# Mutational analysis of a minibinder against a halobacterial copper-binding protein

The target was a plastocyanin/azurin family copper-binding protein from Halobacteria.

Target sequence: MTSRPTPKFEPRLAHVAVGGTVVWTLHSGDHDSTAYHPDTYGPDRIPPGTEPWASDTMSSVGETFERTFDTPGVYDYVDTQAVCTAHEQIGNVGRVVVGWPELDPEAQPALRPPQSELPRIARTRIEELNDQTHSLLSNESTTPTEES

Starting binder sequence: MESKDYYVAMFLYDKKNKRLVSSMAVKGLTEKEARRIYKVNKKINGYDTEDYRTYVILARSEDEALRKLKKLQ

All structures and binding effects reported here were computational predictions, not measurements.

## Round 1. Positions 22 and 41

The variant combining serine 22 to aspartate with asparagine 41 to tyrosine was predicted to bind about as tightly as the parent, here the starting design. On the binder's second strand, Asp22 gained a salt bridge to target Arg12 but lay near target Asp79, so attraction and repulsion may have cancelled. On its first helix, Tyr41 kept the hydrogen bond to the target's His15 backbone and added packing on Ala14. Neither mutation was retained.

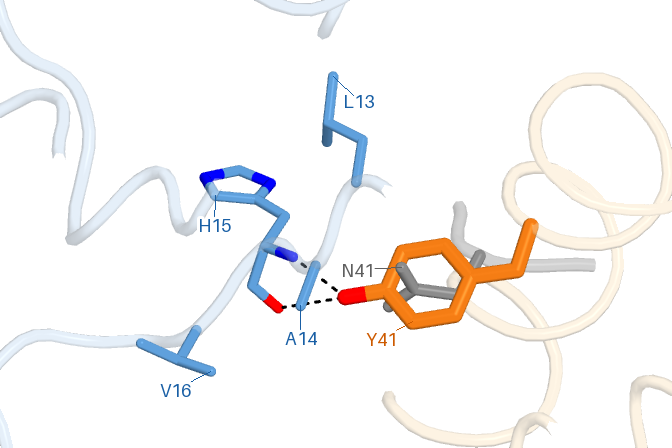
Asparagine 41 to tyrosine, with the old side chain gray, the new one orange and target Leu13, Ala14, His15 and Val16 blue. Only one of the repeated predictions is pictured each time, with dashes for its possible hydrogen bonds; the text follows the consensus of the predictions, so the two can differ.

## Round 2. Position 24

With methionine 24 to tryptophan, modelled binding was looser, and the parent was kept. Met24, on the binder's second strand, had rested against target Val22, Trp24 and Tyr77; the indole instead met target Arg12 and Trp24. Binder Asn41 also lost its hydrogen bond, suggesting that the rigid ring fitted less readily than flexible methionine.

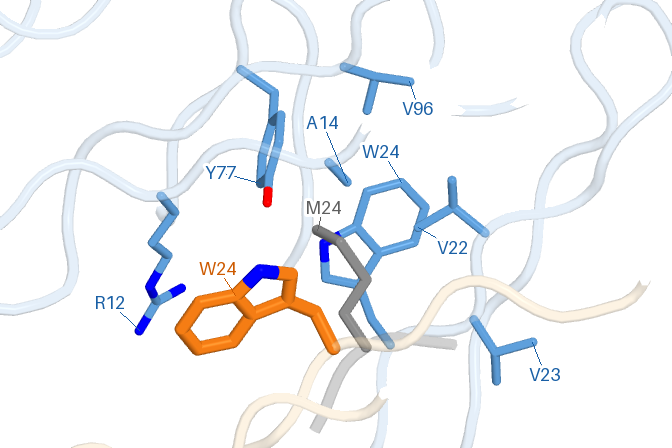
Methionine 24 to tryptophan, with target residues including Arg12, Val22, Trp24 and Tyr77.

## Round 3. Position 46

After glycine 46 to threonine, the binder was predicted to bind more tightly and became the parent. Neither residue made a steady target contact from this loop. Elsewhere, binder Met24, Val40 and Tyr47 gained packing on target Ala14, Trp100 and Pro7, respectively. Replacing a flexible glycine may have steadied the loop and helped indirectly.

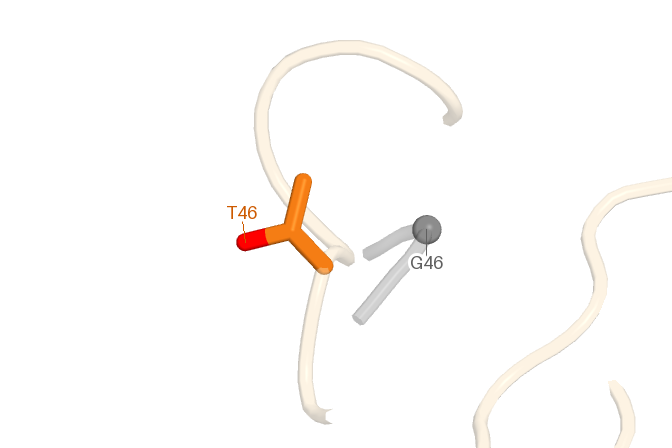
Glycine 46 to threonine, with no target residue close enough to be drawn.

## Round 4. Position 33

Changing glutamate 33 to glycine left the parent as the better predicted binder, and the mutation was dropped. Glu33, in the binder's first helix, had leaned on target Ala17, whereas glycine made no lasting contact. Both the lost packing and glycine's low helix propensity could have contributed.

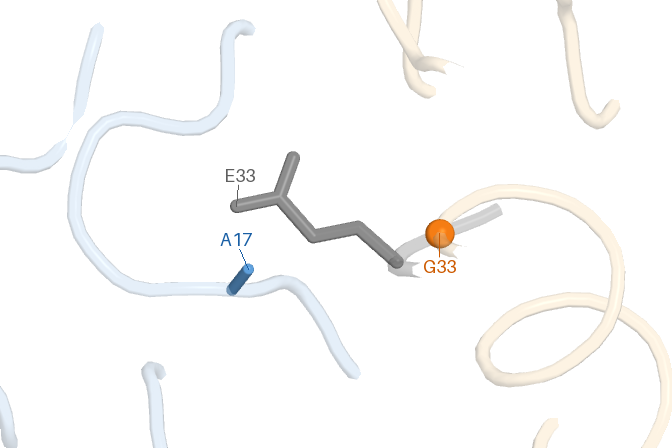
Glutamate 33 to glycine, beside target Ala17.

## Round 5. Position 36

Model output for arginine 36 to asparagine indicated impaired binding, so the parent stood. From the binder's helix, Arg36 had lain against target Trp100 and formed a salt bridge with target Glu140. The shorter, neutral asparagine lost the bridge and only grazed the ring, suggesting that reach and positive charge were useful here.

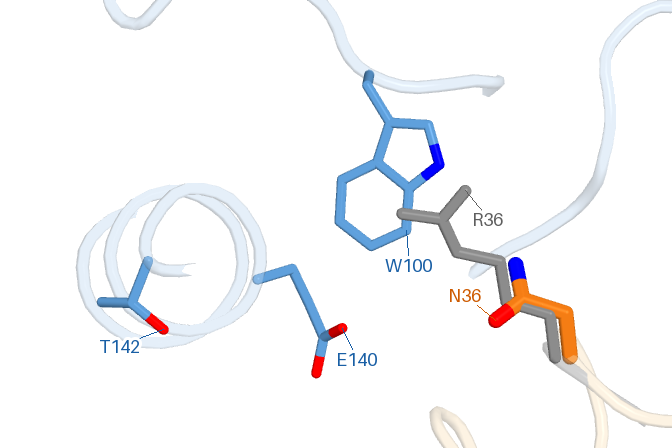
Arginine 36 to asparagine, with target Trp100, Glu140 and Thr142.

## Round 6. Position 27

Taken alone, lysine 27 to arginine was expected to weaken binding and was not adopted. On the binder's second strand, arginine reproduced lysine's backbone hydrogen bond to target Thr21, its packing on Thr21 and Val23, and its salt bridge to Glu66. Binder Tyr47 lost contact with target Pro7, but the local contacts did not explain the decline.

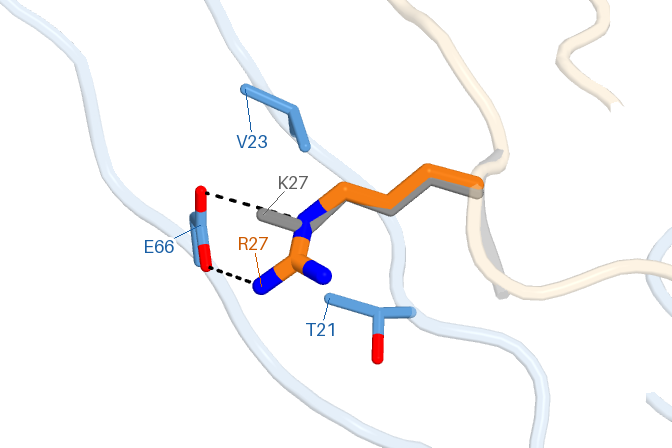
Lysine 27 to arginine, with target Thr21, Val23 and Glu66.

## Round 7. Positions 24 and 27

With methionine 24 to tyrosine and lysine 27 to isoleucine, predicted binding was far looser, and the pair was rejected. The variant could not be placed reliably on the target. It put a polar-tipped ring where methionine had met target Ala14, Val22 and Trp24, and removed the charge paired with target Glu66. Either change could have been responsible.

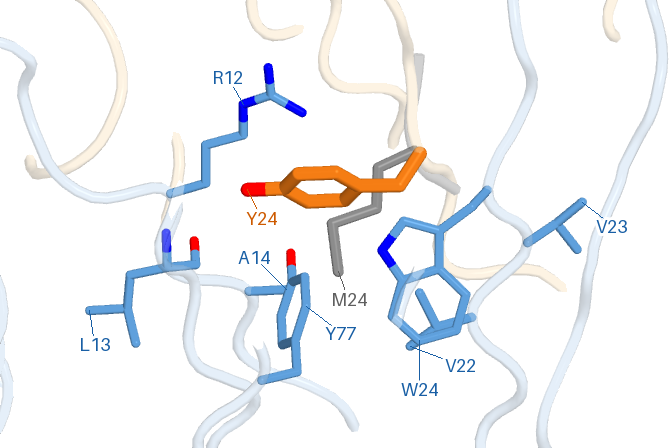
Methionine 24 to tyrosine, with target residues including Ala14, Val22, Trp24 and Tyr77.

## Round 8. Positions 23 and 27

After serine 23 to phenylalanine and lysine 27 to tyrosine, computed binding was much weaker, and the parent remained. Binder Ser23 had hydrogen-bonded to target His27 and paired with the Thr25 backbone. The aromatic replacements offered neither serine's small hydroxyl group nor lysine's charge, but no dependable model of the complex emerged to show their contacts.

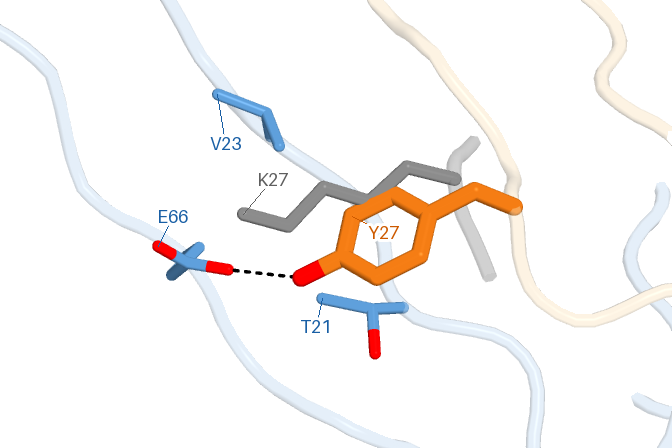
Lysine 27 to tyrosine, with target Thr21, Val23 and Glu66.

## Round 9. Position 27

Changing lysine 27 to serine left the parent as by far the better predicted binder, and the mutation was discarded. Serine kept the backbone pairing with target Thr21 and added a hydrogen bond to that backbone, but lost the packing on target Thr21 and Val23 and the bridge to Glu66. Hydrogen bonding apparently could not replace a long, charged side chain.

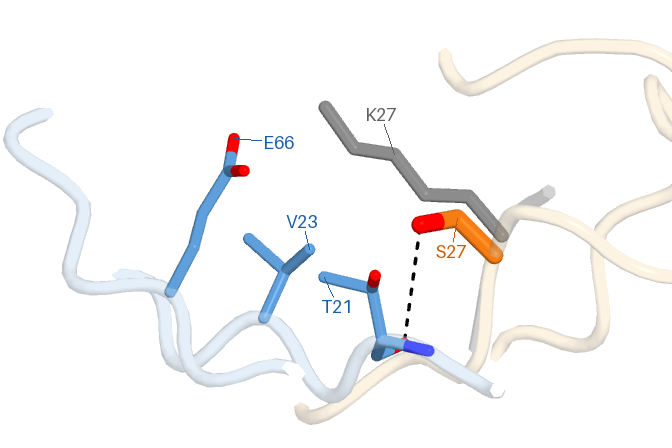
Lysine 27 to serine, with target Thr21, Val23 and Glu66.

## Round 10. Positions 10 and 22

Model output for methionine 10 to lysine with serine 22 to methionine indicated severely impaired binding, and neither was kept. On the binder's first strand, Lys10 traded hydrophobic packing on target Pro11 and Ala14 for a hydrogen bond to the Pro11 backbone. Binder Met22 reached target Trp24, Thr25, Leu26, His31 and Met58, where serine had made only glancing contacts, while binder Tyr47 and Tyr52 left target Pro7. A charge on a nonpolar patch, added bulk shifting the binder, or both may have been at fault.

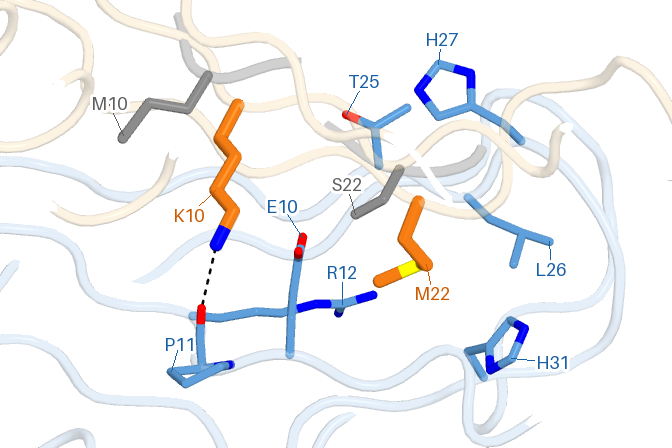
Serine 22 to methionine and methionine 10 to lysine, with target residues including Pro11, Thr25, Leu26 and His31.

## Round 11. Position 20

On its own, leucine 20 to tyrosine was predicted to bind far less tightly than the parent and was set aside. Tyrosine still lay against target His27, and this end of the binder's second strand gained backbone hydrogen bonds to target His27 and Ser28. However, binder Leu12, Ser23 and Val40 lost packing on target Glu10, His27 and Trp100, respectively. Accommodating the larger ring may have unseated the rest of the interface.

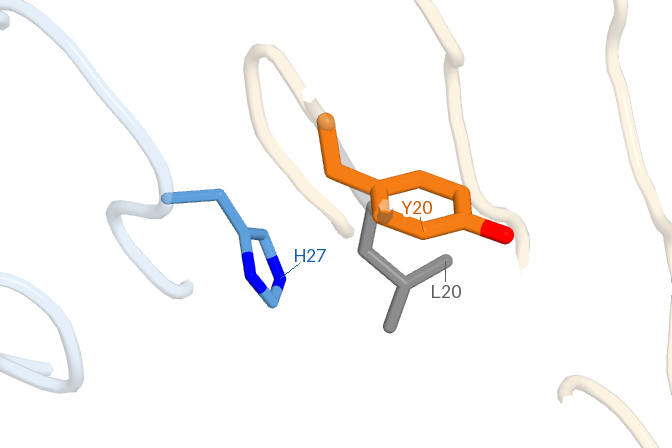
Leucine 20 to tyrosine, beside target His27.

## Round 12. Positions 26 and 52

With valine 26 to tyrosine and tyrosine 52 to isoleucine, modelled binding was much looser, and the parent was retained. Binder Val26 had contacted target Val16, while Tyr52, on the binder's third strand, had covered target Thr6 and Pro7. The variant's placement was uncertain, so crowding at the first site and lost aromatic packing at the second remained conjectures.

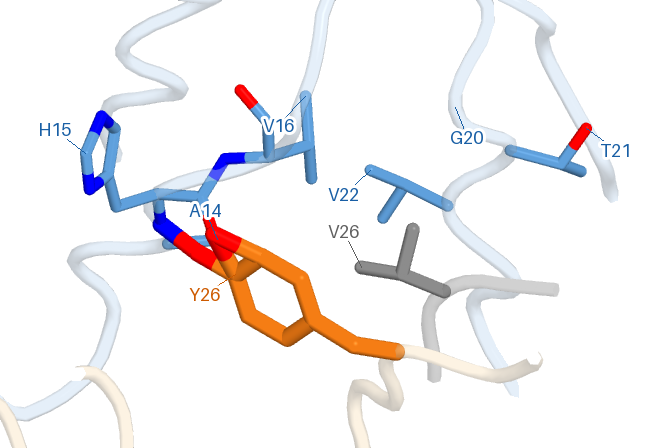
Valine 26 to tyrosine, with target residues including Ala14, Val16 and Val22.

## Round 13. Position 20

After leucine 20 to isoleucine, the binder was expected to bind more tightly and replaced the parent. Isoleucine touched target His27, as leucine had. The contacts did not account for the gain: binder Ser23 lost its backbone pairing with target Thr25, and binder Arg36 its bridge to target Glu140. A β-branched residue may have favored the strand without adding tyrosine's bulk.

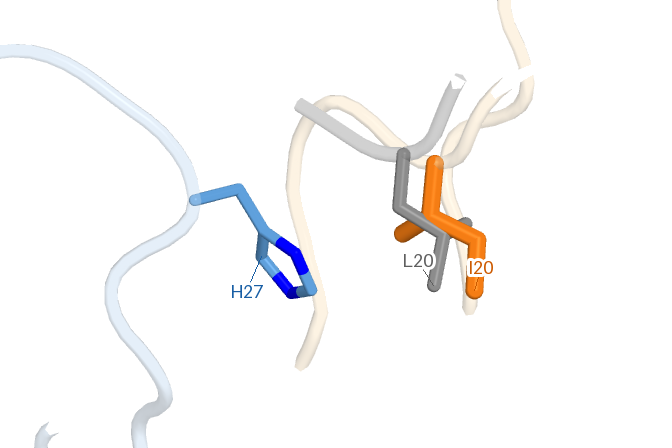
Leucine 20 to isoleucine, beside target His27.

## Round 14. Positions 37 and 40

When isoleucine 37 to valine and valine 40 to isoleucine were combined, the parent was outperformed in predicted binding, and both were carried forward. In the binder's helix, Val37 kept target Val16 and Ala17 but gave up His15, while Ile40 retained valine's contacts with target His15 and Trp100. Moving bulk one turn along the helix may have improved the fit, although neither mutation was tested separately.

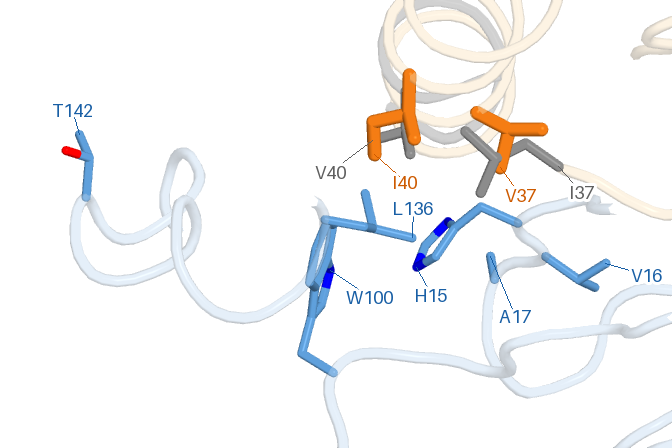
Valine 40 to isoleucine and isoleucine 37 to valine, with target residues including His15, Val16, Ala17 and Trp100.

## Round 15. Positions 23 and 41

Model output for serine 23 to arginine with asparagine 41 to arginine indicated greatly impaired binding, and both were dropped. Binder Ser23 and Asn41 had packed against and hydrogen-bonded to target His27 and His15, respectively. Long, charged side chains may not have fitted one or both sites, but no trustworthy bound arrangement was obtained.

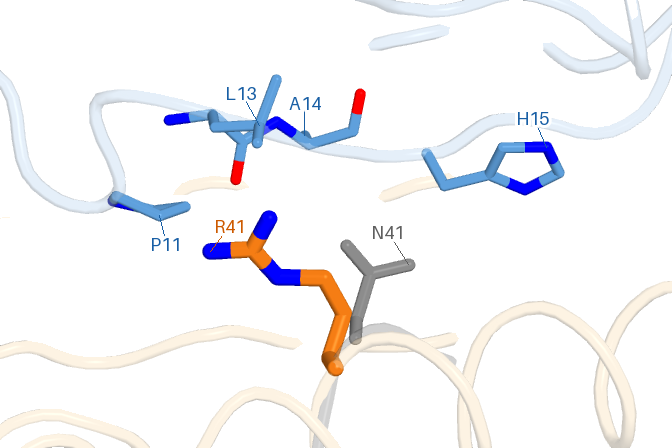
Asparagine 41 to arginine, laid onto the parent's pose, with target Pro11, Leu13, Ala14 and His15.

## Round 16. Positions 33 and 47

Taken together, glutamate 33 to arginine and tyrosine 47 to leucine were predicted to weaken binding sharply and were not retained. Binder Arg33 met target Ser148 instead of Ala17, and Leu47 in the binder's loop lost tyrosine's contact with target Pro7. Binder Val37 also parted from target Val16 and Ala17. Both helix and loop seemed less well seated, but the two effects could not be separated.

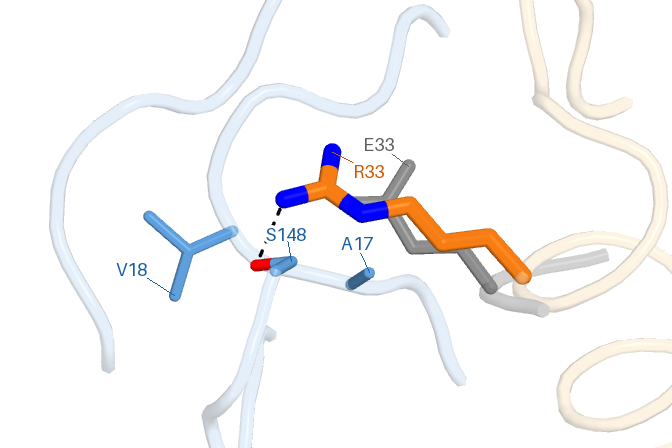
Glutamate 33 to arginine, with target Ala17, Val18 and Ser148.

## Round 17. Position 7

With tyrosine 7 to methionine, computed binding was much like that of the parent, which was kept. Neither side chain steadily engaged the target from the binder's first strand, consistent with the neutral result. Elsewhere, binder Met24 regained target Ala14, and binder Val37 lost target Val16 and Ala17.

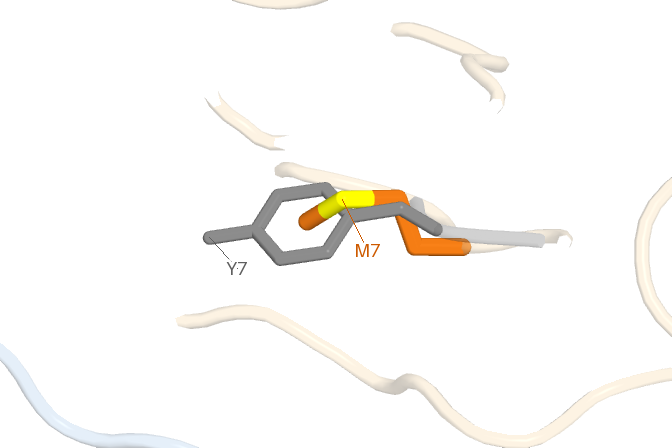
Tyrosine 7 to methionine, with no target residue close enough to be drawn.

## Final design and target preferences

The best design carried glycine 46 to threonine, leucine 20 to isoleucine, isoleucine 37 to valine and valine 40 to isoleucine. It was predicted to bind far better than the starting design, with a confidently modelled interface.

Final binder sequence: MESKDYYVAMFLYDKKNKRIVSSMAVKGLTEKEARRVYKINKKINTYDTEDYRTYVILARSEDEALRKLKKLQ

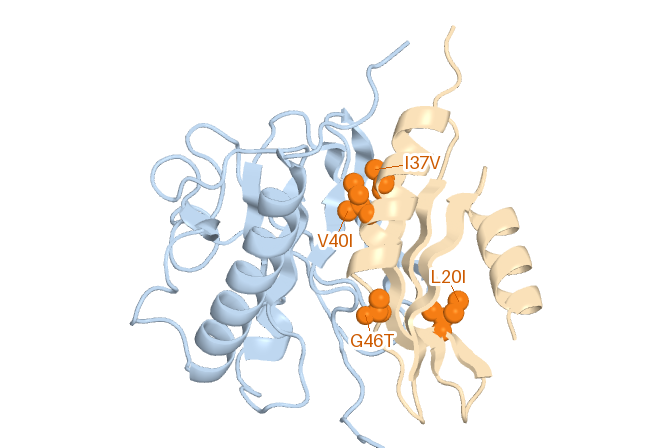
The final complex, with the target pale blue, the binder pale orange and side chains that differ from the start as orange spheres.

The predictions favored a binder strand paired with the target's backbone, Ala25 with target Val23 and Lys27 with target Thr21. Lysine, which also reached target Glu66, outperformed both serine and arginine. Along that strand, they favored flexible Met24 against target Val22 and Trp24, compact Val26 against target Val16, and branched Ile20 and small, polar Ser23 beside target His27.

On the binder's helix, the favored arrangement placed Glu33 on target Ala17, aliphatic Val37 and Ile40 across target His15 to Ala17 and Trp100, and Asn41 in a hydrogen bond to the target's His15 backbone. Arginine was preferred to asparagine at binder position 36, although its salt bridge did not persist. Binder Met10, Leu12, Ile44, Asn45, Tyr47 and Tyr52 covered the target stretch from Thr6 to Ala14, largely through nonpolar and aromatic packing, with Thr46 perhaps supporting the loop.

The predictions argued against large aromatic residues at binder positions 20 and 24, a short side chain at 27 and glycine at 33. Bulky replacements at 23 and 26, methionine at 22, positive charge at 10 and 41, and loss of the tyrosines at 47 and 52 also appeared unfavorable, but that evidence came only from paired mutations.